The chemical problem at this site on the molybdopterin synthase catalytic subunit from Pseudomonadota was how to cover a mixed surface. Aromatic rings, a methionine and prolines lay among acidic and basic side chains, so a small helical binder had to bury greasy groups without stranding charges away from water. The structures here were all modeled, and every effect on binding is a prediction rather than a measurement.

Target sequence: MSATVRVRVQEGDFDVASLQRSLLQGDAAEGAIATFTGYVRNSNNDRPVLALELEHYPGMTERSITSIARDACARWPLLAVGVVHRVGKLKPANQIVWVGVSAKHREAAFAACEFIMDYLKTRAPFWKKETGPDGSHWVDARQSDNERAGRW

Starting binder: SREEAISEAVDEISDIFIEIFEEASEDEELKEGLKTAFRKIRRIVKESINPVRRLRAMLEKLAEVLEDLAGVDKERLLRRAEEVVERLERKLNQ

Backbone model:
């Protein structure tokens, strides 16, 4: 049976405890869960960040993230994958993204979780506008993100 | 005007992307997403310090997504679009 994949793209916040429970199917097959939660930081490249606006390609973003999640399922024997990504206006300390993976064993769970995050930062169509004390600007893609994704 | 030149370029590129998309796919939901994507591109490019560089970057990403989701020929999309981008670049540098 193929793994369960659930992907949401939304403006609203999310509850990580509920999301973690959703990775369990009730048959106790899961030996491991690995999760990642991304947050808006109060600085980027040593510049203060007062606000963040995330844009995306509606109608495409969920499909693109689902494709990434399905690629992970093809590489590792996973049981469930969940991804929730926020869009719109965010502030420091806000949750921005959650990735959760359940598997029989921890190695697959850790590897798949990291794989999904690396590809979300490069393949998913997000555009980030940062607002600081001196105004706002759209942020360029980072070379380090491309290098991390390329290792897979 | 500067904003008019950007809008005209984006509209022309949108037509190119839709034409090529329709040759590769009958997915109407994705087609509507493509139209919405170009409305976002227009806004972000107009708000950008370097609109030509931003436009190229956003088109590259969109073409990658279309290739991944629908098998659209990314290189063909970008070749056709670059002619329009170059004309925009000339107008904005005047």
């Amino acid at each position: 049976m193929s793994a369960t994949v659930r992907v949401r793209v939304q403006e609203g916040d999310f509850d990580v405890a509920s999301l973690q429970r959703s990775l369990l199917q009730g048959d106790a097959a899961e030996g491991a869960i690995a999760t990642f939660t991304g947050y808006v930081r109060n600085s980027n490249n040593d510049r203060p960040v007062l606000a963040l606006e995330l844009e995306h390609y509606p109608g495409m973003t969920e499909r693109s993230i689902t494709s990434i999640a399905r690629d992970a399922c093809a590489r590792w024997p996973l049981l469930a994958v969940g991804v929730v990504h926020r869009v719109g206006k965010l502030k420091p300390a806000n949750q921005i993204v959650w990735v959760g993976v359940s598997a029989k064993h921890r190695e697959a769970a850790f590897a798949a979780c990291e794989f999904i995050m690396d590809y979300l930062k490069t393949r998913a169509p997000f555009w980030k506008k940062e607002t600081g004390p001196d105004g706002s600007h759209w942020v360029d893609a980072r070379q380090s993100d491309n290098e991390r994704a390329g290792r897979w | 005007s500067r904003e008019e030149a950007i809008s005209e370029a984006v509209d022309e590129i949108s037509d190119i992307f839709i034409e090529i998309f329709e040759e590769a796919s009958e997915d109407e939901e994705l087609k509507e997403g493509l139209k919405t994507a170009f409305r976002k591109i227009r806004r972000i490019v107009k708000e950008s310090i370097n609109p030509v560089r931003r436009l190229r970057a956003m088109l590259e990403k969109l073409a990658e997504v279309l290739e991944d989701l629908a098998g659209v020929d990314k290189e063909r999309l970008l070749r056709r679009a670059e002619e329009v981008v170059e004309r925009l670049e000339r107008k904005l540098n005047q």

The binder presented its second and third helices to the target. Each variant was built on the working design, meaning the best one up to that point, and compared with it.

The first variant changed binder Leu34 to Ile and Glu47 to Arg, both in helix 2. Leu34 had rested against target Met60, while Glu47 had formed a salt bridge with Lys129 and a hydrogen bond to Trp138. Binding-wise, the variant was predicted to be impaired, and it was dropped. Ile34 still reached Met60, but Arg47 found no steady partner, and salt bridges to target Arg63 and Glu53 vanished elsewhere. Putting a positive charge near Lys129 was the likelier problem, though the changes were not separated.

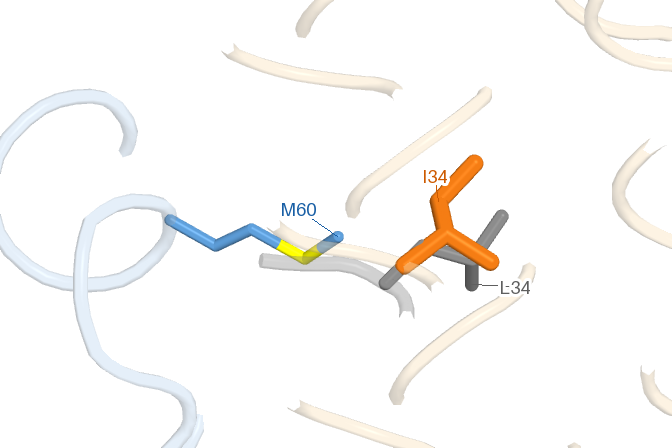
Binder Leu34 to Ile beside target Met60, with the old side chain in gray, the new one in orange and target residues in blue. These views use one predicted model apiece and draw its polar contacts as dashes; the discussion ignores those that don't recur across predictions.

Next came binder Val65 to Leu in helix 3, where the valine had touched target Met60 and Pro125. With leucine in place, the binder appeared to outbind the working design in the model, and this variant took over that role. Leu65 kept those contacts and also reached Tyr57, while binder Lys61 gained a hydrogen bond to the backbone of target Arg123. The longer side chain probably filled this hydrophobic patch more completely.

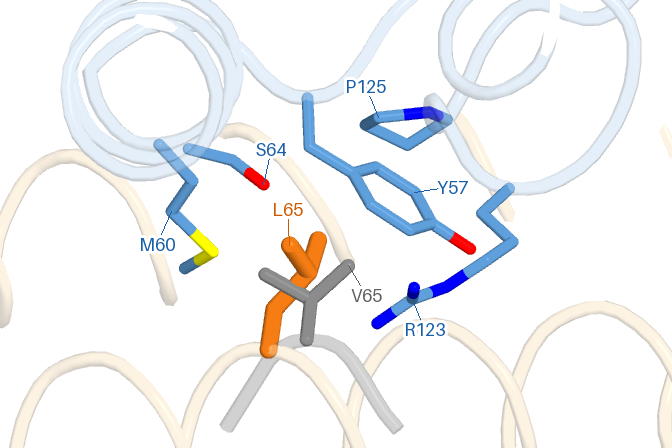
Binder Val65 to Leu among target Tyr57, Met60, Ser64, Arg123 and Pro125.

Binder Arg43, in helix 2, was then changed to Lys. The arginine had paired with target Glu53 and Glu55 while lying near the like charge of Lys129. The prediction was for a probably neutral change, so the working design stood. Lys43 paired with the same glutamates, suggesting that the guanidinium group offered nothing special here.

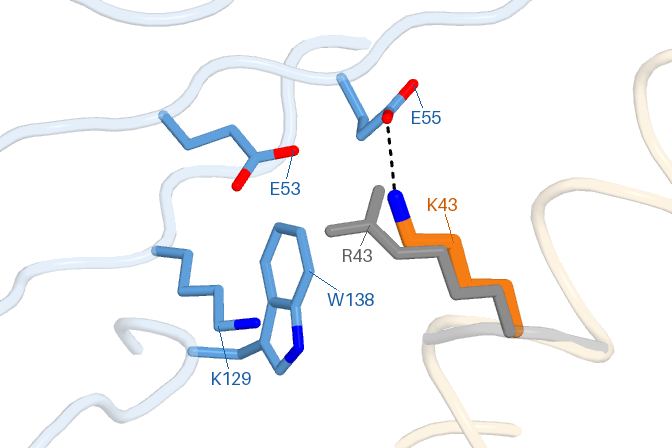
Binder Arg43 to Lys near target Glu53, Glu55, Lys129 and Trp138.

Another variant changed binder Lys61 to Tyr in helix 3. The lysine had lain along target Arg123, Pro125 and Trp127 and hydrogen bonded to the Arg123 backbone. With tyrosine, the modeled hold on the target loosened, and the change was not kept. Tyr61 retained only Trp127. A rigid ring apparently could not replace a flexible chain that offered both a nonpolar stem and a hydrogen-bonding tip.

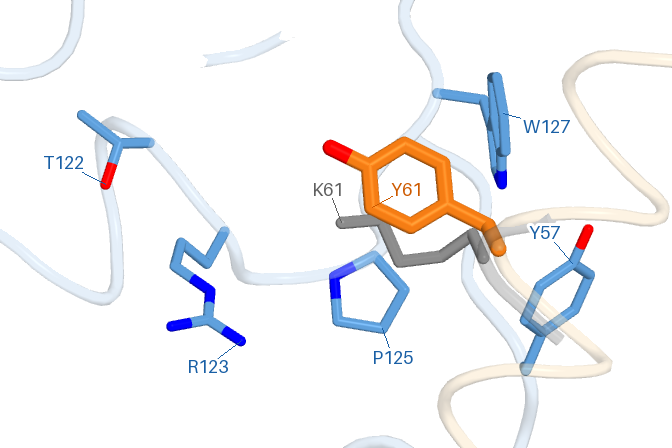
Binder Lys61 to Tyr beside target Tyr57, Thr122, Arg123, Pro125 and Trp127.

Binder Thr36 to Tyr and Ile44 to Lys came together in helix 2. Thr36 had touched target Pro58, and Ile44 had nestled against Glu55, Trp127 and Trp138. Introducing the pair lowered predicted binding sharply, and it was discarded. Tyr36 still met Pro58, while Lys44 formed a salt bridge with Glu55 but left both tryptophans. An exposed ion pair was probably poor compensation for that hydrophobic contact, although Tyr36 may have contributed too.

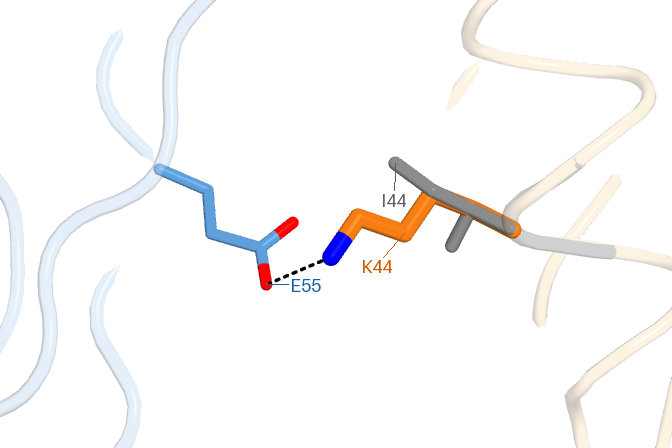
Binder Ile44 to Lys beside target Glu55, with the old binder laid onto the new pose.

Binder Leu34, which leaned on target Met60, was next changed to Val alone. Computed binding was essentially unchanged, and leucine stayed. The shorter Val34 only grazed Met60, so close contact from this position seemed dispensable, perhaps because binder Leu30, Leu62, Leu65 and Leu69 also surrounded that methionine.

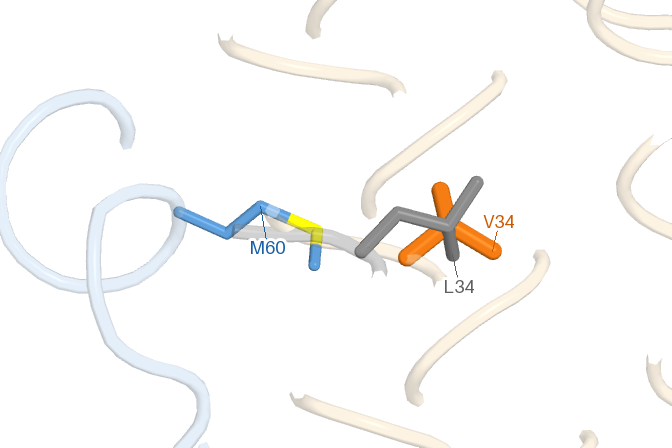
Binder Leu34 to Val beside target Met60.

The next variant combined binder Glu29 to Asp in helix 2 with Met58 to Glu in helix 3. Glu29 had paired with target Arg63. Met58 had lain against Tyr57 and Trp127, its backbone hydrogen bonding to Tyr57. With both changes in place, the model fell far short of the working design, which was retained. Asp29 hardly reached Arg63, and Glu58 hydrogen bonded to Trp127 but lost Tyr57 altogether. A carboxylate among aromatic rings was plausibly costly, though the lost salt bridge could have shared the blame.

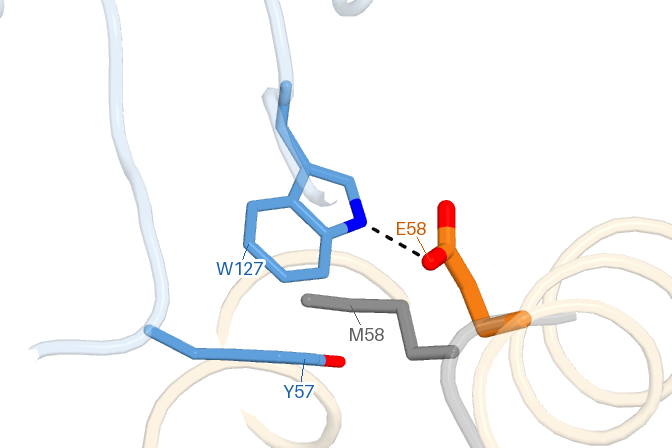
Binder Met58 to Glu beside target Tyr57 and Trp127.

Binder Arg43 to His was then paired with Ile44 to Trp. Arg43 had bridged to target Glu53 and Glu55, and Ile44 had touched Glu55, Trp127 and Trp138. The prediction pointed to a much worse binder, and neither change was kept. His43 made no steady contact. Trp44 met the same neighbors as isoleucine, but binder Glu47 and Arg54 lost their hydrogen bonds to target Trp138. The bulky indole may have crowded that corner, though its effect was not isolated.

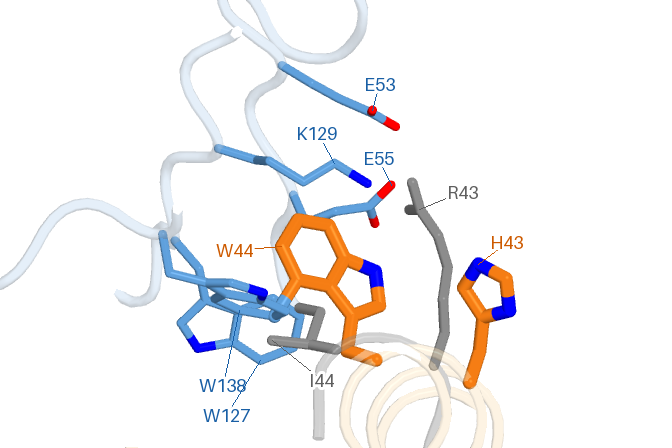
Binder Ile44 to Trp and Arg43 to His near target Glu53, Glu55, Trp127, Lys129 and Trp138.

Another variant changed binder Ser48 to Ala in a loop and Glu64 to Met in helix 3. The old residues had only brushed target Trp138 and Arg123, respectively. The predicted hold loosened, and the pair was set aside. Neither new residue touched the target steadily, while binder Lys61 lost its bond to the Arg123 backbone and Leu65 lost Met60. The slight original contacts did not readily explain the result, so the effect may have been indirect.

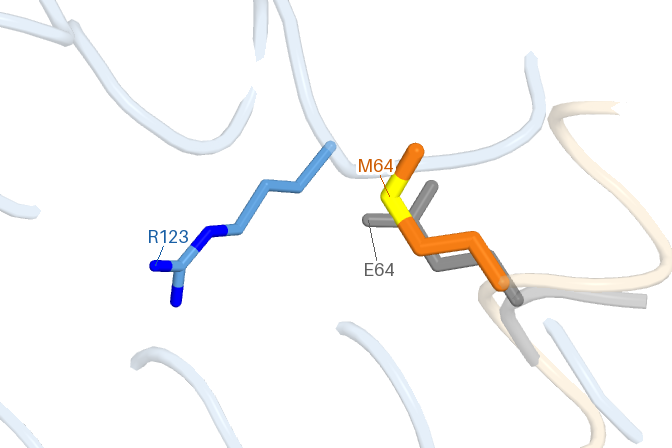
Binder Glu64 to Met near target Arg123.

Binder Leu65, seated against target Tyr57, Met60 and Pro125, was changed to Ile. Introducing this isomer lowered computed binding, so leucine remained. Ile65 touched the same residues, but binder Lys61 lost its hydrogen bond to the Arg123 backbone and Leu69 lost Met60. Isoleucine, like the original valine, branches right beside the backbone, and that shape probably fitted less well than leucine's more distant fork.

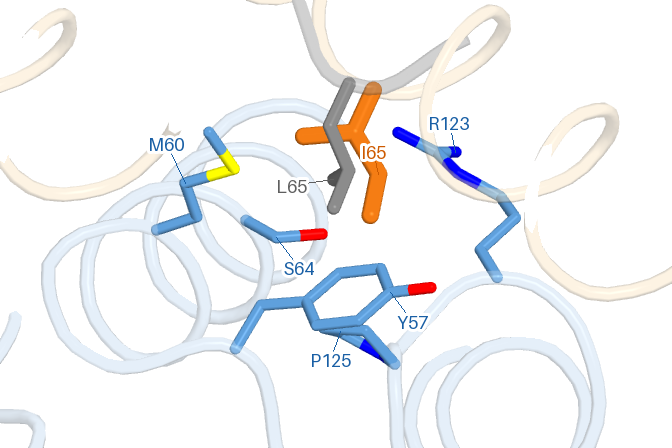
Binder Leu65 to Ile among target Tyr57, Met60, Ser64, Arg123 and Pro125.

Binder Gly33 to Glu in helix 2 came with Arg54 to Tyr in helix 3. Gly33 had scarcely touched target Pro58 and Met60, while Arg54 had paired with Asp140 and hydrogen bonded to the Trp138 backbone. Predicted binding was improved, and this became the working design, with Leu65 carried along. Glu33 lay against Gly59 and Met60 and formed a salt bridge with Arg63. Tyr54 spread over Trp127, Trp138, Asp140 and Ala141 and hydrogen bonded to the Val139 backbone. Both plausibly helped by covering more surface while satisfying a polar partner, and glutamate also suits a helix better than glycine, but neither could be credited alone.

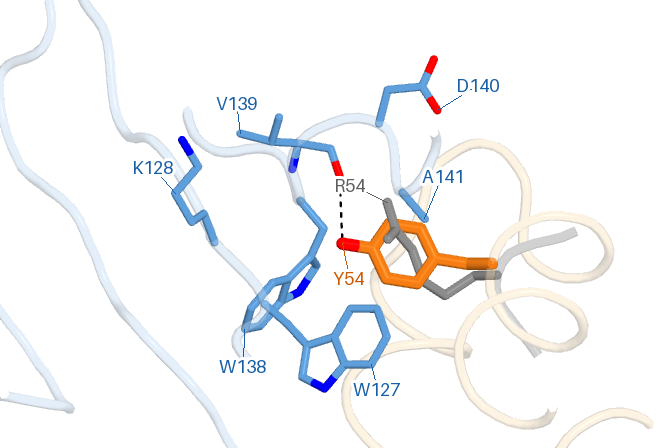
Binder Arg54 to Tyr among target Trp127, Lys128, Trp138, Val139, Asp140 and Ala141.

Then came binder Arg43 to Gly with Arg53 to Asn, the latter in helix 3. These arginines had formed salt bridges with target Glu53 and Asp140, respectively. With both replaced, the binder appeared to match the working design in the model, and the changes were not adopted. Neither new residue held a steady contact. The lost ion pairs were probably worth little, as is common where water competes for the charges.

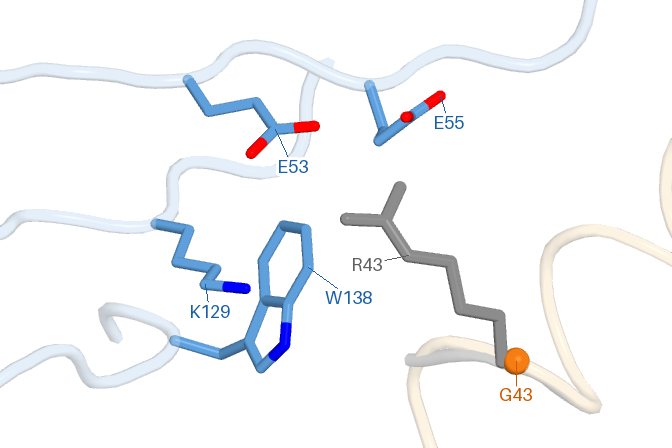
Binder Arg43 to Gly near target Glu53, Glu55, Lys129 and Trp138.

Binder Ile41, a helix 2 residue resting on target Tyr57, was changed to Lys. This was predicted to be a far worse binder and was dropped. Lys41 touched Tyr57 and Trp127 but gained no salt bridge, and along the same helix Glu33 and Leu34 lost target Met60 while Thr36 lost Pro58. Burying an uncompensated charge probably disturbed how the helix sat.

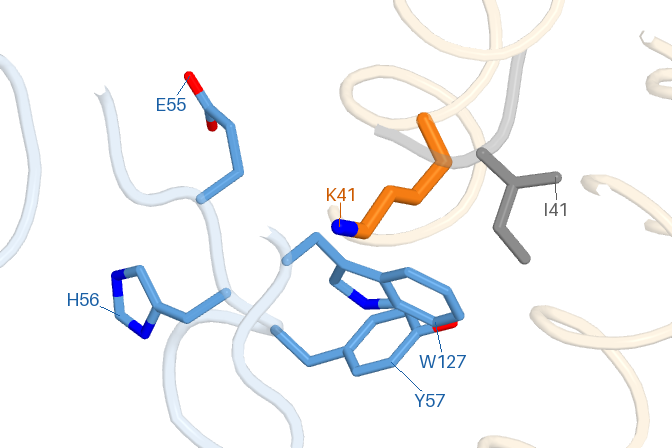
Binder Ile41 to Lys near target Glu55, His56, Tyr57 and Trp127.

Binder Arg43, paired with target Glu53 and close to Lys129, was next changed to Gln. The computed hold on the target was about the same, and arginine stayed. Gln43 made only glancing contact with Glu55. Removing the charge gave up an attraction but also a repulsion, which may have roughly canceled.

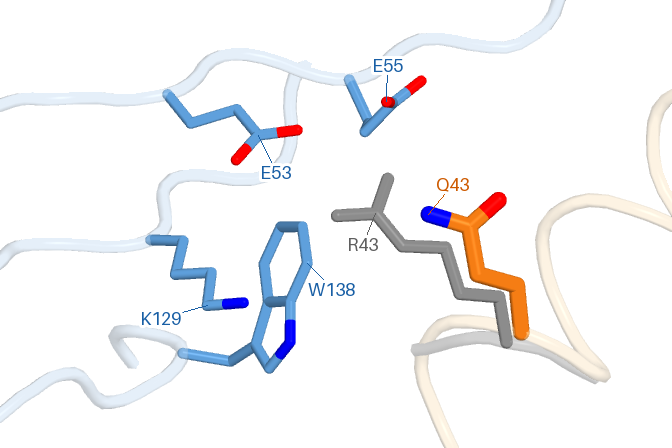
Binder Arg43 to Gln near target Glu53, Glu55, Lys129 and Trp138.

Binder Arg43 to Lys was then revisited, now alongside Glu33 and Tyr54, with the arginine bridging to target Glu53. Introducing lysine left predicted binding intact, and the working design stood. Lys43 paired with both Glu53 and Glu55 to no evident advantage, again suggesting that these salt bridges mattered little.

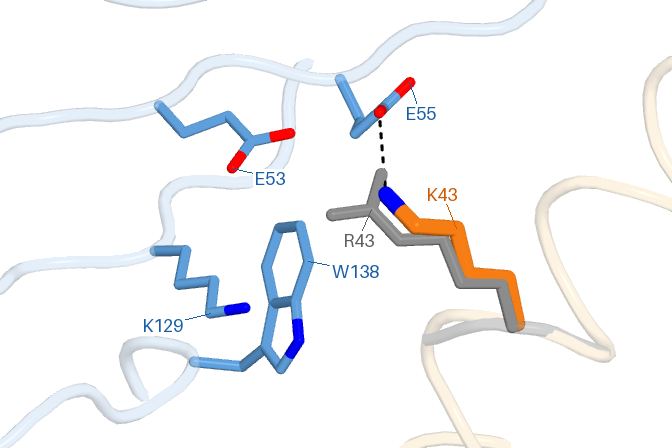
Binder Arg43 to Lys, in the updated design, near target Glu53, Glu55, Lys129 and Trp138.

Binder Met58 was changed to Val on its own. The methionine had contacted target Tyr57 and Trp127, with a hydrogen bond from its backbone to Tyr57. Modeled binding was severely impaired, so methionine was kept. Val58 retained Trp127 but lost both interactions with Tyr57, and helix 2 gave up contacts with target Glu55, Pro58 and Met60. Since glutamate had also lost Tyr57, the position seemed to need length and nonpolar character together.

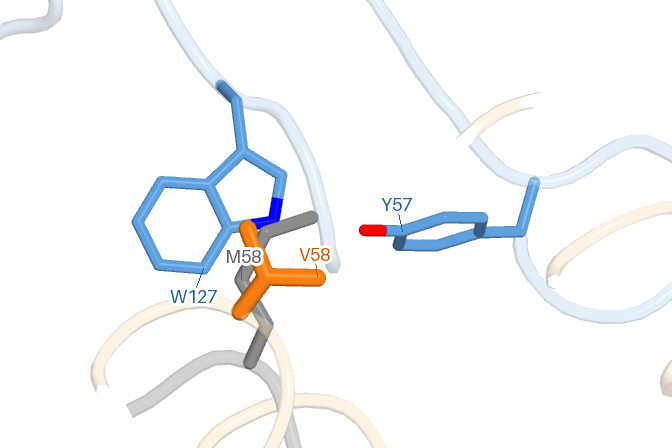
Binder Met58 to Val beside target Tyr57 and Trp127.

Binder Lys61 to Phe replaced a residue that had hydrogen bonded to the backbone of target Thr122 and Arg123 and lain across Pro125 and Trp127. With phenylalanine in place, the binder was predicted to underperform the working design, and lysine stayed. Phe61 touched Ala124, Pro125, Trp127 and Arg142, but its ring could not donate those hydrogen bonds. As with tyrosine, losing the link to the target backbone was the likely cost.

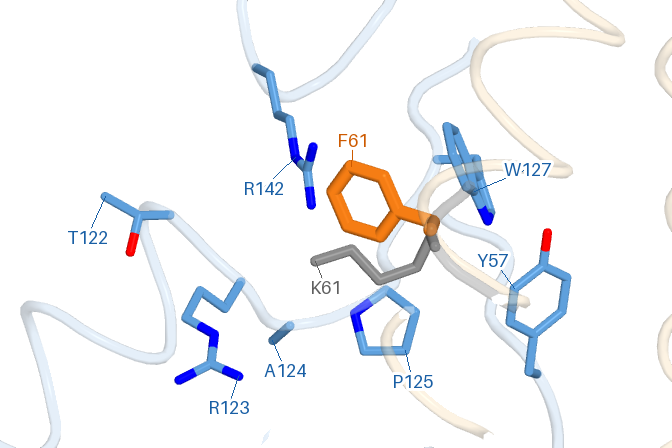
Binder Lys61 to Phe among target Tyr57, Thr122, Arg123, Ala124, Pro125, Trp127 and Arg142.

Binder Glu47, partner to target Lys129 and Trp138, was changed to Asp. The model marked this as probably neutral, and it was not carried forward. Asp47 preserved the salt bridge and hydrogen bond and also leaned on Trp138, although binder Ile44 lost Trp127 and Arg43 lost Glu53. The carboxylate seemed to matter more than the length of its tether.

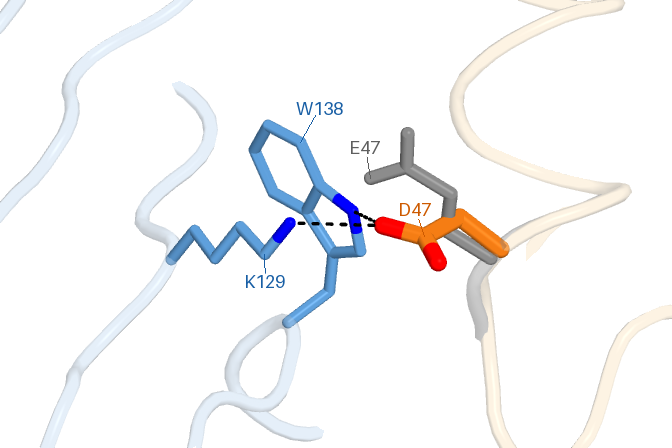
Binder Glu47 to Asp beside target Lys129 and Trp138.

The best design overall carried Val65 to Leu, Gly33 to Glu and Arg54 to Tyr. It was predicted to bind far better than the starting design, with a confidently modeled interface.

Final binder: SREEAISEAVDEISDIFIEIFEEASEDEELKEELKTAFRKIRRIVKESINPVRYLRAMLEKLAELLEDLAGVDKERLLRRAEEVVERLERKLNQ

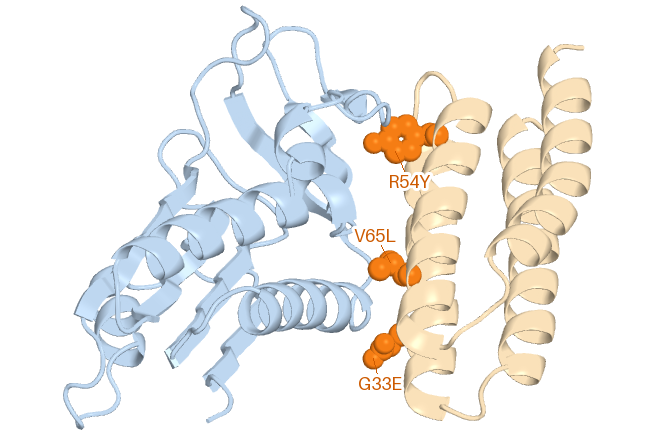
The whole final complex, with the target in pale blue, the binder in pale orange and the side chains that differ from the start as orange spheres.

Taken together, the predictions favored a well-fitted nonpolar core over target Tyr57, Met60, Pro125, Trp127 and Trp138. On the binder, that meant Ile41, the long and flexible Met58, leucine rather than valine or isoleucine at 65, and probably a modest aliphatic residue such as Ile44. Around that core they favored Lys61 reaching the target backbone, an acid at 47 facing target Lys129, and the combination of Glu33 near target Arg63 with Tyr54 against the tryptophans. Binder position 43 tolerated lysine, glutamine or glycine, position 34 accepted valine, and Arg53 appeared dispensable. The predictions argued against a charge at 41, a short branched residue at 58 and aromatic rings at 61. Less certainly, because the evidence came from paired changes, they also disfavored charge at 44 or 58, bulk at 44 and a positive residue at 47.